A protein surface that sets carboxylates and amides beside aromatic and aliphatic side chains poses a double problem: a binder must cover the nonpolar groups while replacing the hydrogen bonds that the polar ones make with water. The target here, a DC-UbP/UBTD2 N-terminal domain-containing protein from Pentapetalae, presents such a surface across helices and adjoining loops. The binder is a nanobody. All structures and outcomes are computed, and no affinity is measured.

Target sequence: MGCAGSSQAKGDGSAKKIRKPKPWKHPQPITNSQLVQLREEFWDTAPHYGGRKEIWDALRAAAEADINLAQAIVDSAGVIIQNPDMTVCYDERGAKYELPKYVLSEPTNLIQEG

Starting nanobody: QVQLVESGGGLVQAGGSLRLSCAASGRTSSIRRIGWFRQAPGKEREFVAAIQWIKGRTYYADSVKGRFTISRDNAKNTVYLQMNSLKPEDTAVYYCAAGDRFDGLYYYADSYDYWGQGTQVTVSS

This is the structural model for those sequences.
Amino acid sequence: MGCAGSSQAKGDGSAKKIRKPKPWKHPQPITNSQLVQLREEFWDTAPHYGGRKEIWDALRAAAEADINLAQAIVDSAGVIIQNPDMTVCYDERGAKYELPKYVLSEPTNLIQEG
Amino acid sequence: QVQLVESGGGLVQAGGSLRLSCAASGRTSSIRRIGWFRQAPGKEREFVAAIQWIKGRTYYADSVKGRFTISRDNAKNTVYLQMNSLKPEDTAVYYCAAGDRFDGLYYYADSYDYWGQGTQVTVSS
Repeated sequence: MGCAGSSQAKGDGSAKKIRKPKPWKHPQPITNSQLVQLREEFWDTAPHYGGRKEIWDALRAAAEADINLAQAIVDSAGVIIQNPDMTVCYDERGAKYELPKYVLSEPTNLIQEG
Repeated sequence: QVQLVESGGGLVQAGGSLRLSCAASGRTSSIRRIGWFRQAPGKEREFVAAIQWIKGRTYYADSVKGRFTISRDNAKNTVYLQMNSLKPEDTAVYYCAAGDRFDGLYYYADSYDYWGQGTQVTVSS
């Protein structure tokens, strides 16, 4: 227990600059085609398990955009960033959105096709 | 917190059919997909088929395409594997597996967190 019971405000909750995840390895080496397949399965299915469609749409758009556009999308949608790499986010109703690293960046062990 | 129970295995002649069932219980609302894997003695577990829990998209190993069909009863927490045109090479213990995360490909066993105890399928010549 590091803090007195009332001081869990770590500065204001104002959004910090988001960034891409740090370099990471997928548990198995995968090809780009497999990465696309994994991403499509995620975006197709994750909204059925919670959260709101408009927030999921914003998160997908941000995940697919360059970092400056991604920041604008997240800010305008009212997404609350928990992890700066966007792996954990919330909406204003408290719903949690977890994004796996593979929708946010490529793994270091991506197999080159061709 | 997901329990899986396989049933429907047995002895069948080549060319015959069997239908395996996988009944899921526990925190089934978190299931993302169900897979079937099989393991023959002395061999590594291999992927057979998988189905997305919600959307119902199906996937098959090349060795079973056109012969096996995976399906889900929408009203029940049960997944089926219909196995037709069985061959002696299909002899194995068949395992049902459930994944509750988006962190792996459907044909890798490591993508599944919960496993049944298996049901034996034996195909005689």

Numbering runs sequentially along each chain, not by an antibody scheme. Each trial edits the template, the best binder so far, and is judged against it.

Trial 1 changes Ile54 to Val in CDR2, and Asp100 to Thr and Tyr107 to Asp in CDR3. The computed outcome is positive for binding. The smaller Val54 keeps the contacts with target His48 and Tyr49 and adds target Thr45. Position 100 has no stable contact either way, and Asp107 gives up a hydrogen bond to target Gln34. Elsewhere, binder Gln52 and Leu105 gain contacts with target Glu41 and Ile30, respectively. No edit can be credited alone, and all three enter the template.

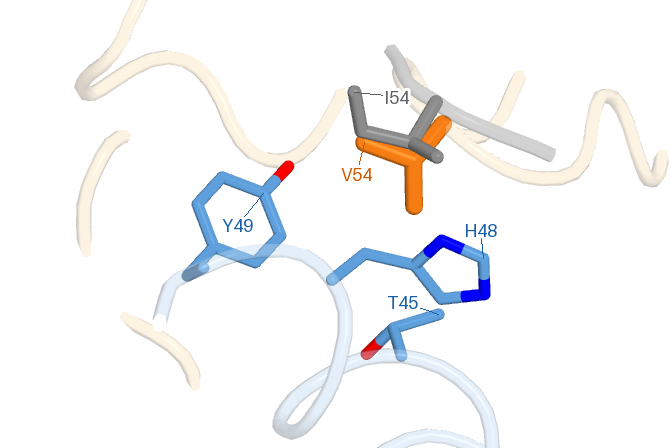
Ile54 to Val beside target Thr45, His48 and Tyr49, with the old side chain gray, the new one orange and target residues blue. The close-ups each come from a single predicted structure, whose polar contacts are dashed; the description keeps to bonds found in a majority of the models.

Trial 2 returns Val54 to Ile and changes Lys55 to Gly. This variant is predicted to bind less tightly than the template. Ile54 loses target Thr45, while glycine, having no side chain, forfeits the lysine's salt bridge to target Asp44 and its contact with His48. The missing charge pair is a plausible cause, though it is not isolated. The template stands.

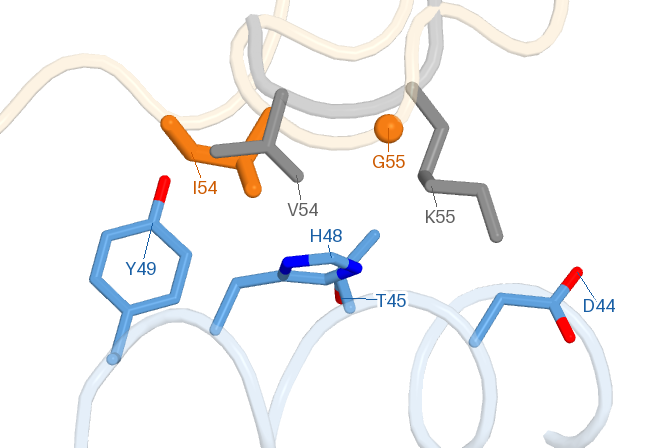
Val54 to Ile and Lys55 to Gly, with target Asp44, Thr45, His48 and Tyr49.

Trial 3 combines Lys55 to Glu with Leu105 to Ile and Tyr108 to Pro in CDR3. With these edits, the binder is expected to grip far more loosely. No reliable bound structure emerges, so only the old contacts offer clues. Glu55 would face a like charge in target Asp44, Ile105 reshapes a side chain lying against target Ile30, Gln34 and Leu38, and Pro108 removes a ring from target Gln28. None is kept.

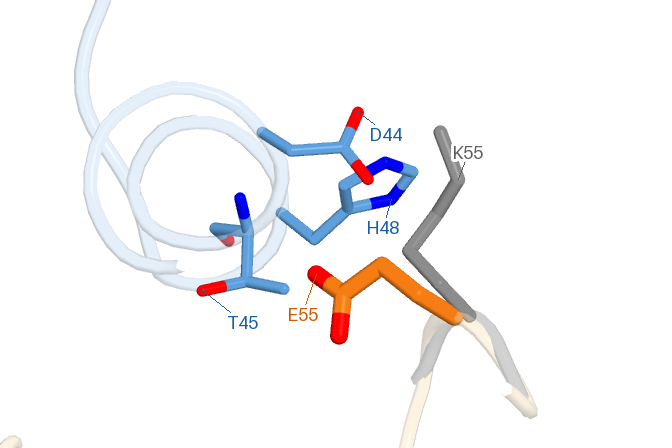
Lys55 to Glu, overlaid on the template's pose, with target Asp44, Thr45 and His48.

Trial 4 changes Arg32 to Tyr in CDR1. Computationally, the variant binds unfavorably compared with the template. The arginine rests against target Tyr49, whereas the tyrosine lies against target Glu41 and Thr45, hydrogen-bonding to the former. A new hydrogen bond apparently does not repay the loss of a flexible cation beside an aromatic ring. Arg32 stays.

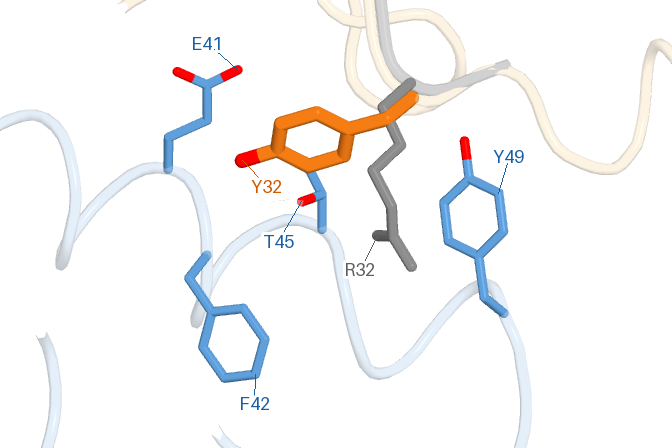
Arg32 to Tyr, with target Glu41, Phe42, Thr45 and Tyr49.

Trial 5 changes Arg101 to Lys and Asp110 to Ser, both in CDR3. The predicted effect on binding is an improvement. Neither original residue holds a stable contact; Lys101 still has none, and Ser110 only grazes target Gln28. Binder Phe102 gains target Tyr49, while Leu105 leaves target Ile30. These small shifts do not clearly explain the gain. Both edits join the template.

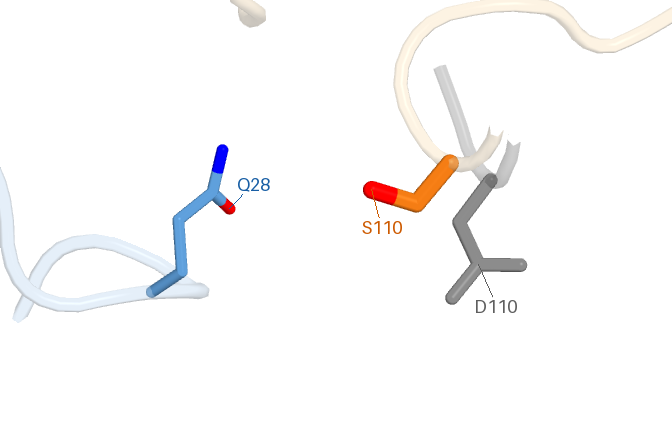
Asp110 to Ser, with target Gln28.

Trial 6 changes Ala109 to Pro in CDR3. The computed outcome is flat for binding. Neither residue engages the target, and the loop seems to tolerate proline's restricted backbone here. The template keeps alanine.

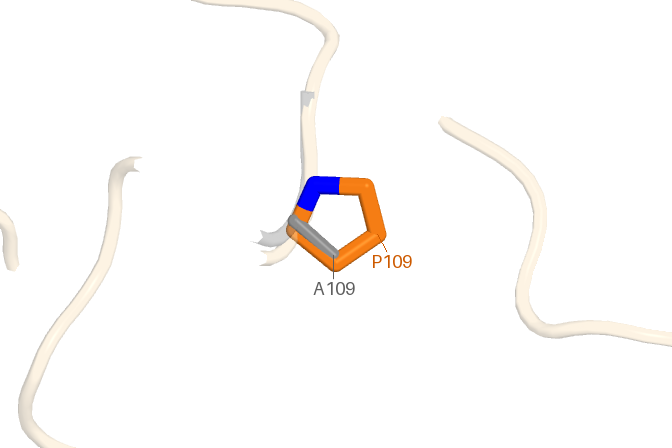
Ala109 to Pro, with no target residue close enough to draw.

Trial 7 pairs Arg32 to Lys with Tyr106 to Ser in CDR3. The variant is predicted to bind about as tightly as the template. Lysine, also long and cationic, preserves the contact with target Tyr49. Ser106 loses the tyrosine's contact with target Gln37, which suggests that this contact is dispensable. The template is unchanged.

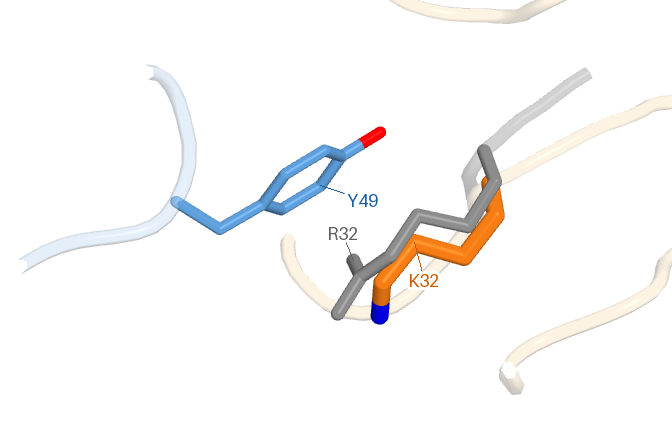
Arg32 to Lys, with target Tyr49.

Trial 8 changes Ile31 to Arg in CDR1, Lys55 to Arg and Ser110 to Val. The binder is then expected to hold the target far more loosely. Yet Arg31 retains the backbone hydrogen bond to target Tyr49, Arg55 retains the salt bridge to target Asp44, and Val110 still brushes target Gln28. The contacts do not explain the loss, and the edits are dropped.

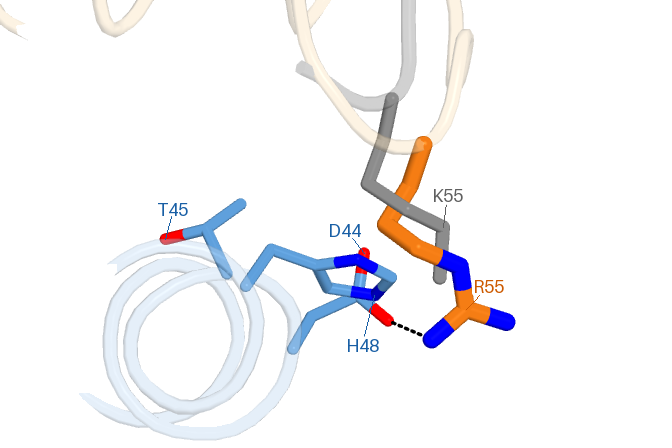
Lys55 to Arg, with target Asp44, Thr45 and His48.

Trial 9 changes Gly99 to Asp in CDR3. In the model, this variant binds far more favorably than the template. Position 99 has no stable target contact before or after, but the interface rearranges. Binder Phe102 moves from target Ala46 and Tyr49 to Leu38 and Glu41. Target Glu41 also exchanges its salt bridge with binder Arg33 for a hydrogen bond from binder Tyr59. Replacing a flexible glycine may settle the loop into a shape that seats the phenyl ring better. Asp99 enters the template.

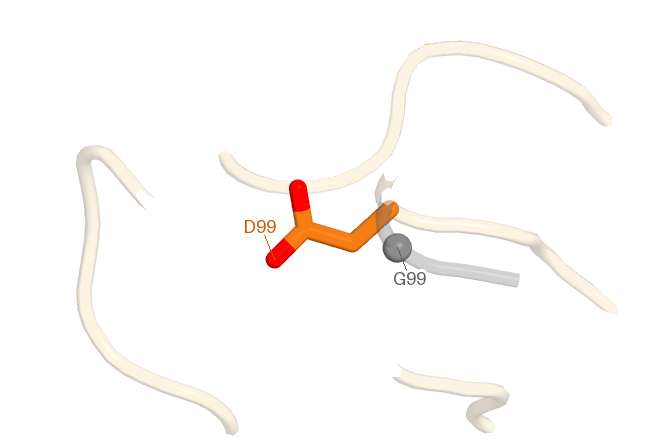
Gly99 to Asp, with no target residue close enough to draw.

Trial 10 changes Val54 to Ile, Lys101 to Arg and Ser110 to Asn. The predicted effect is neutral. Ile54 again loses target Thr45 but keeps His48 and Tyr49, so valine's extra contact seems inessential. Position 101 remains unengaged, and Asn110 preserves the hydrogen bond that serine now makes to target Gln28. The template stands.

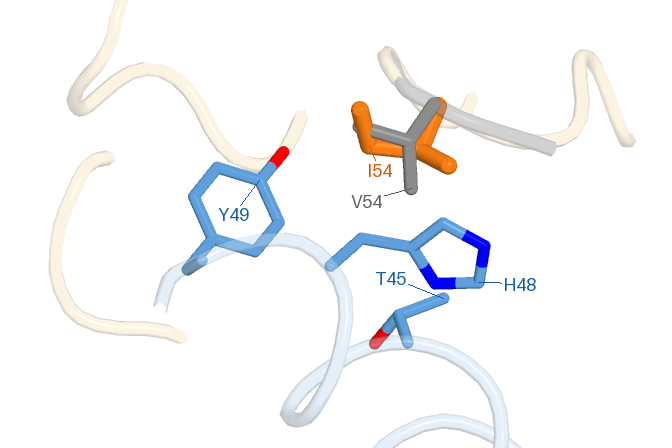
Val54 to Ile, with target Thr45, His48 and Tyr49.

Trial 11 changes Arg32 to Ile. The computed outcome is strongly negative for binding. In this template the arginine both hydrogen-bonds to target Thr45 and lies against Tyr49. Isoleucine, shorter and nonpolar, cannot make that bond and scarcely reaches the ring. Binder Phe102 also slips from target Leu38 and Glu41 to Thr45 and Ala46, suggesting that Arg32 helps to position it. The arginine is retained.

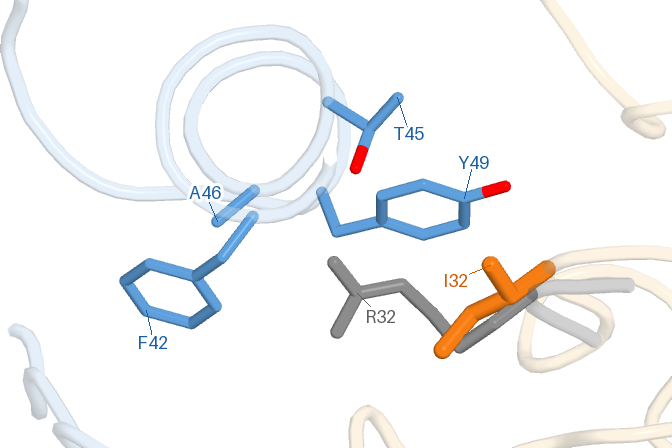
Arg32 to Ile, with target Phe42, Thr45, Ala46 and Tyr49.

Trial 12 changes Phe102 to Asp in CDR3. This variant is predicted to bind far less tightly. The backbone hydrogen bond to target Tyr102 survives, but the ring's contacts with target Leu38, Glu41 and Phe42 vanish. A small carboxylate presumably suits neither the nonpolar surface nor the nearby acid. The template keeps phenylalanine.

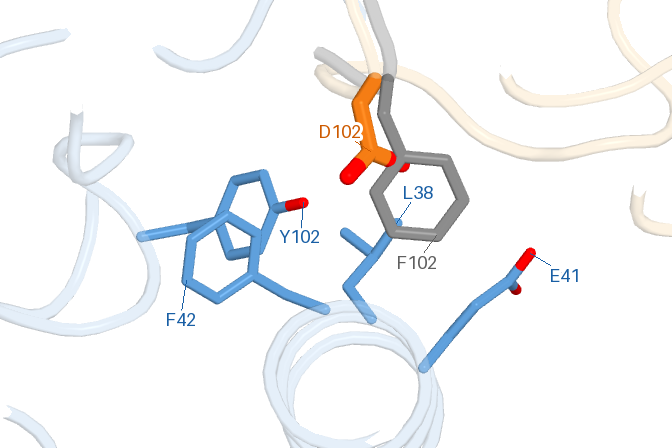
Phe102 to Asp, with target Leu38, Glu41, Phe42 and Tyr102.

Trial 13 changes Tyr108 to Leu. Once this edit is made, the modelled grip is looser. Tyrosine spans target Gln28 and Pro29, while leucine reaches only Gln28. Aromatic faces often stack well on proline, which may account for the difference. Tyr108 stays.

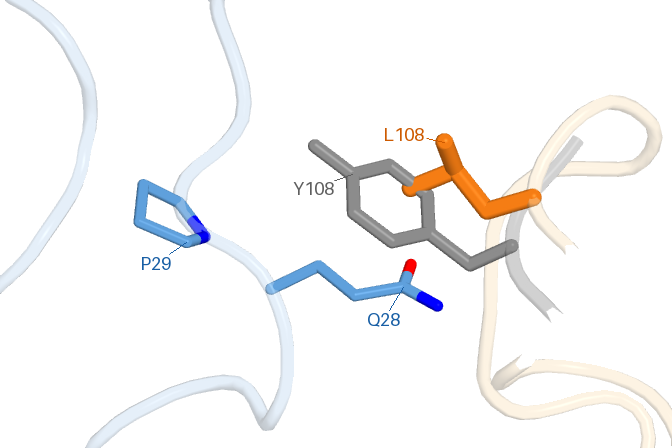
Tyr108 to Leu, with target Gln28 and Pro29.

Trial 14 changes Arg32 to Asn. Computationally, binding is far less favorable than the template's. Asparagine can donate hydrogen bonds, but it makes only glancing contact with target Thr45 and Tyr49, and binder Phe102 leaves target Leu38, Glu41 and Phe42. Polarity without length and charge appears insufficient. The edit is discarded.

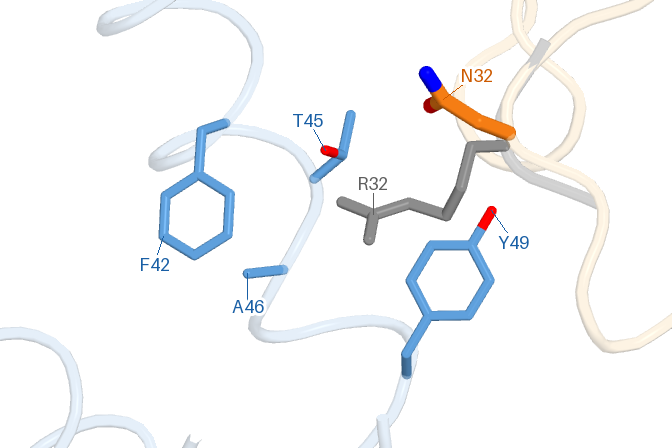
Arg32 to Asn, with target Phe42, Thr45, Ala46 and Tyr49.

Trial 15 changes Gln52 to His and Val54 to Asn in CDR2, along with Ser110 to Glu. The predicted effect is a large reduction in binding. His52 touches target Glu41 and Thr45 but loses the glutamine's hydrogen bond to Glu41. Asn54 leaves target Thr45 and gains a hydrogen bond to Tyr49, while Glu110 loses the one to target Gln28. New salt bridges from binder Arg33 and Arg57 to the target's acids apparently fail to compensate. Blame cannot be assigned to one edit, and none is kept.

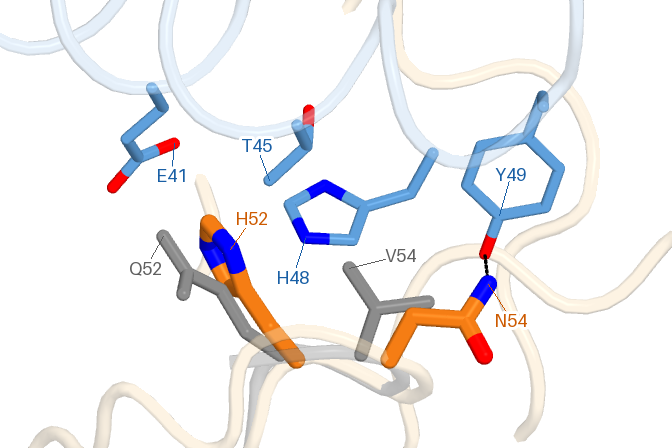
Val54 to Asn and Gln52 to His, with target Glu41, Thr45, His48 and Tyr49.

Trial 16 pairs Arg32 to Leu with Ala109 to Pro. The computed outcome is strongly negative for binding. Leucine keeps contact with target Tyr49 but cannot hydrogen-bond to Thr45, and binder Phe102 again loses target Leu38. Pro109 has no stable contact and was neutral on an earlier template, so the leucine is the likelier cause. The template stands.

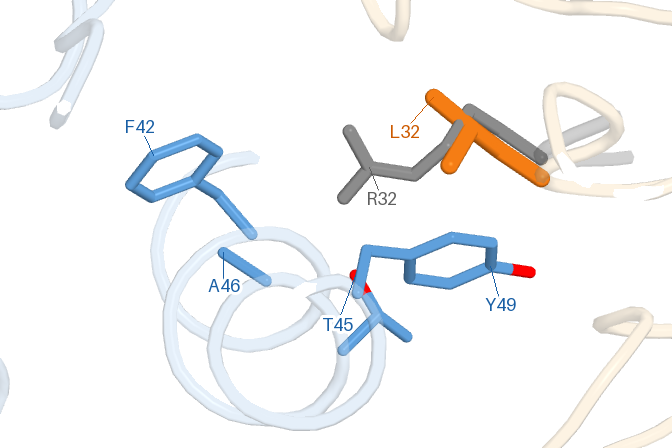
Arg32 to Leu, with target Phe42, Thr45, Ala46 and Tyr49.

Trial 17 changes Arg57 to Lys in CDR2 and Phe102 to Tyr. The variant is predicted to bind about as tightly as the template. Lys57 forms a salt bridge with target Glu41, which the arginine only skims. The new tyrosine keeps the contacts with target Leu38 and Glu41 and the backbone bond to the target's own Tyr102. It loses target Phe42 but hydrogen-bonds to Glu41. Either aromatic ring seems to serve, and the template is unchanged.

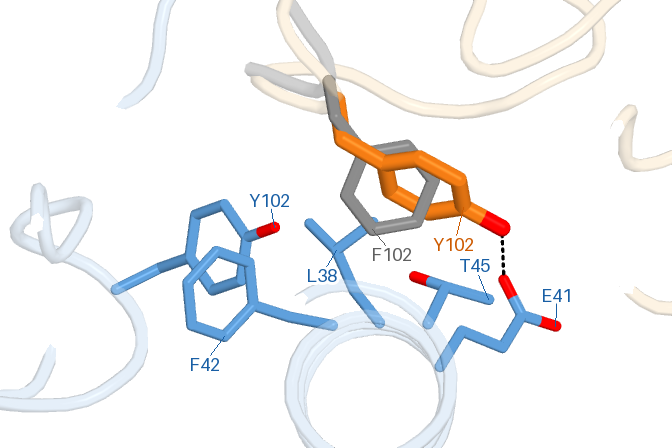
Phe102 to Tyr, with target Leu38, Glu41, Phe42, Thr45 and Tyr102.

Trial 18 changes Gly104 to Leu and Tyr108 to Pro, both in CDR3. The expected grip is far looser. The model finds no dependable binding arrangement. Gly104 sits close to target His26, Gln28 and Leu38, perhaps leaving no room for leucine. Proline removes the ring from target Gln28 and Pro29 and also appeared in trial 3, making it a suspect, though it is never tested alone. Both edits are dropped.

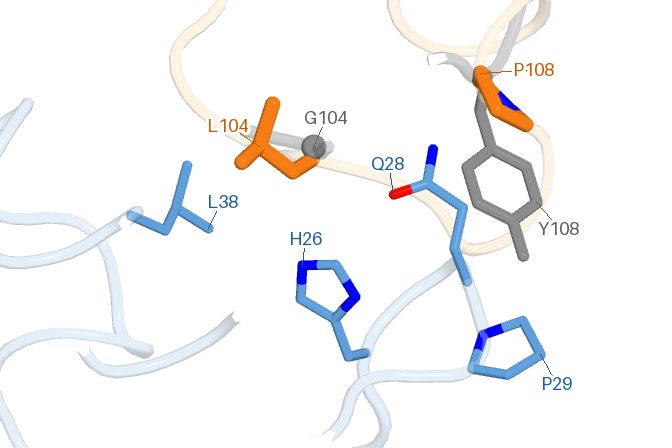
Gly104 to Leu and Tyr108 to Pro, overlaid on the template's pose, with target His26, Gln28, Pro29 and Leu38.

Trial 19 changes Arg32 to Ser and Arg33 to Asn in CDR1, and Ser110 to Thr. The computed binding is far less favorable than the template's. No credible complex is obtained. Shortening Arg32 plausibly sacrifices its hold on target Thr45 and Tyr49, but the variant also removes a positive charge near target Glu41 and alters a partner of target Gln28. The template stands.

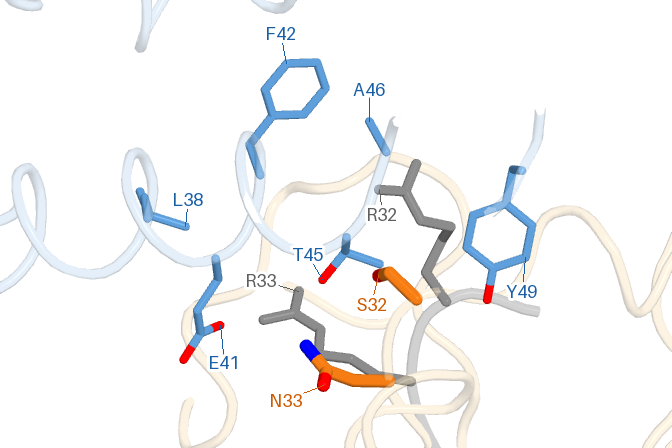
Arg32 to Ser and Arg33 to Asn, with target Leu38, Glu41, Phe42, Thr45, Ala46 and Tyr49.

The best design is therefore the template from trial 9, carrying Ile54 to Val, Gly99 to Asp, Asp100 to Thr, Arg101 to Lys, Tyr107 to Asp and Asp110 to Ser. Its interface is modelled with confidence, and its predicted binding is far better than the starting nanobody's.

Final sequence: QVQLVESGGGLVQAGGSLRLSCAASGRTSSIRRIGWFRQAPGKEREFVAAIQWVKGRTYYADSVKGRFTISRDNAKNTVYLQMNSLKPEDTAVYYCAADTKFDGLYDYASSYDYWGQGTQVTVSS

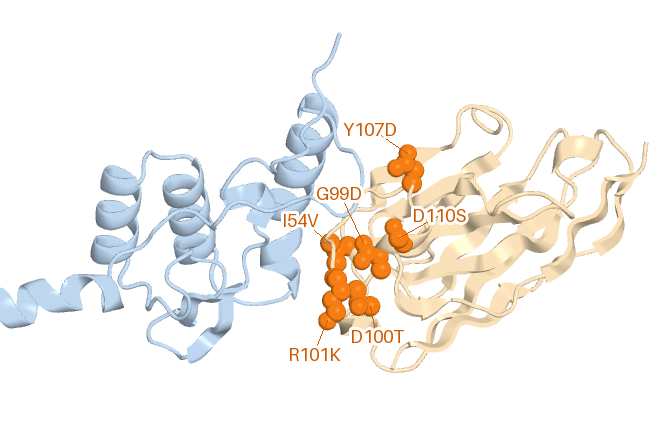
The whole final complex, with the target pale blue, the binder pale orange and side chains that differ from the start as orange spheres.

On the target's helical surface, the predictions favor a long, cationic side chain at binder position 32, against target Thr45 and Tyr49, and an aromatic ring at 102, over target Leu38 and Glu41. They strongly favor Asp over Gly at 99, apparently for an indirect effect on CDR3. With less certainty, they favor Val or Ile at 54 against target His48 and Tyr49, Lys at 55 opposite target Asp44, and hydrogen-bonding side chains at 52 and 59 for target Glu41.

Along the target's loop, they favor Tyr at binder position 108 across Gln28 and Pro29, and accept Ser or Asn at 110 as a partner for Gln28. Backbone hydrogen bonds from binder residues 103 and 105 complete that edge.

They disfavor short or uncharged residues at binder position 32, an acid at 102 and leucine at 108. Glycine or an acid at 55, bulk at 104 and proline at 108 are also suspect, though seen only in combinations. An added salt bridge or hydrogen bond is no guarantee of better predicted binding, particularly when Arg32 or the ring at 102 loses its place.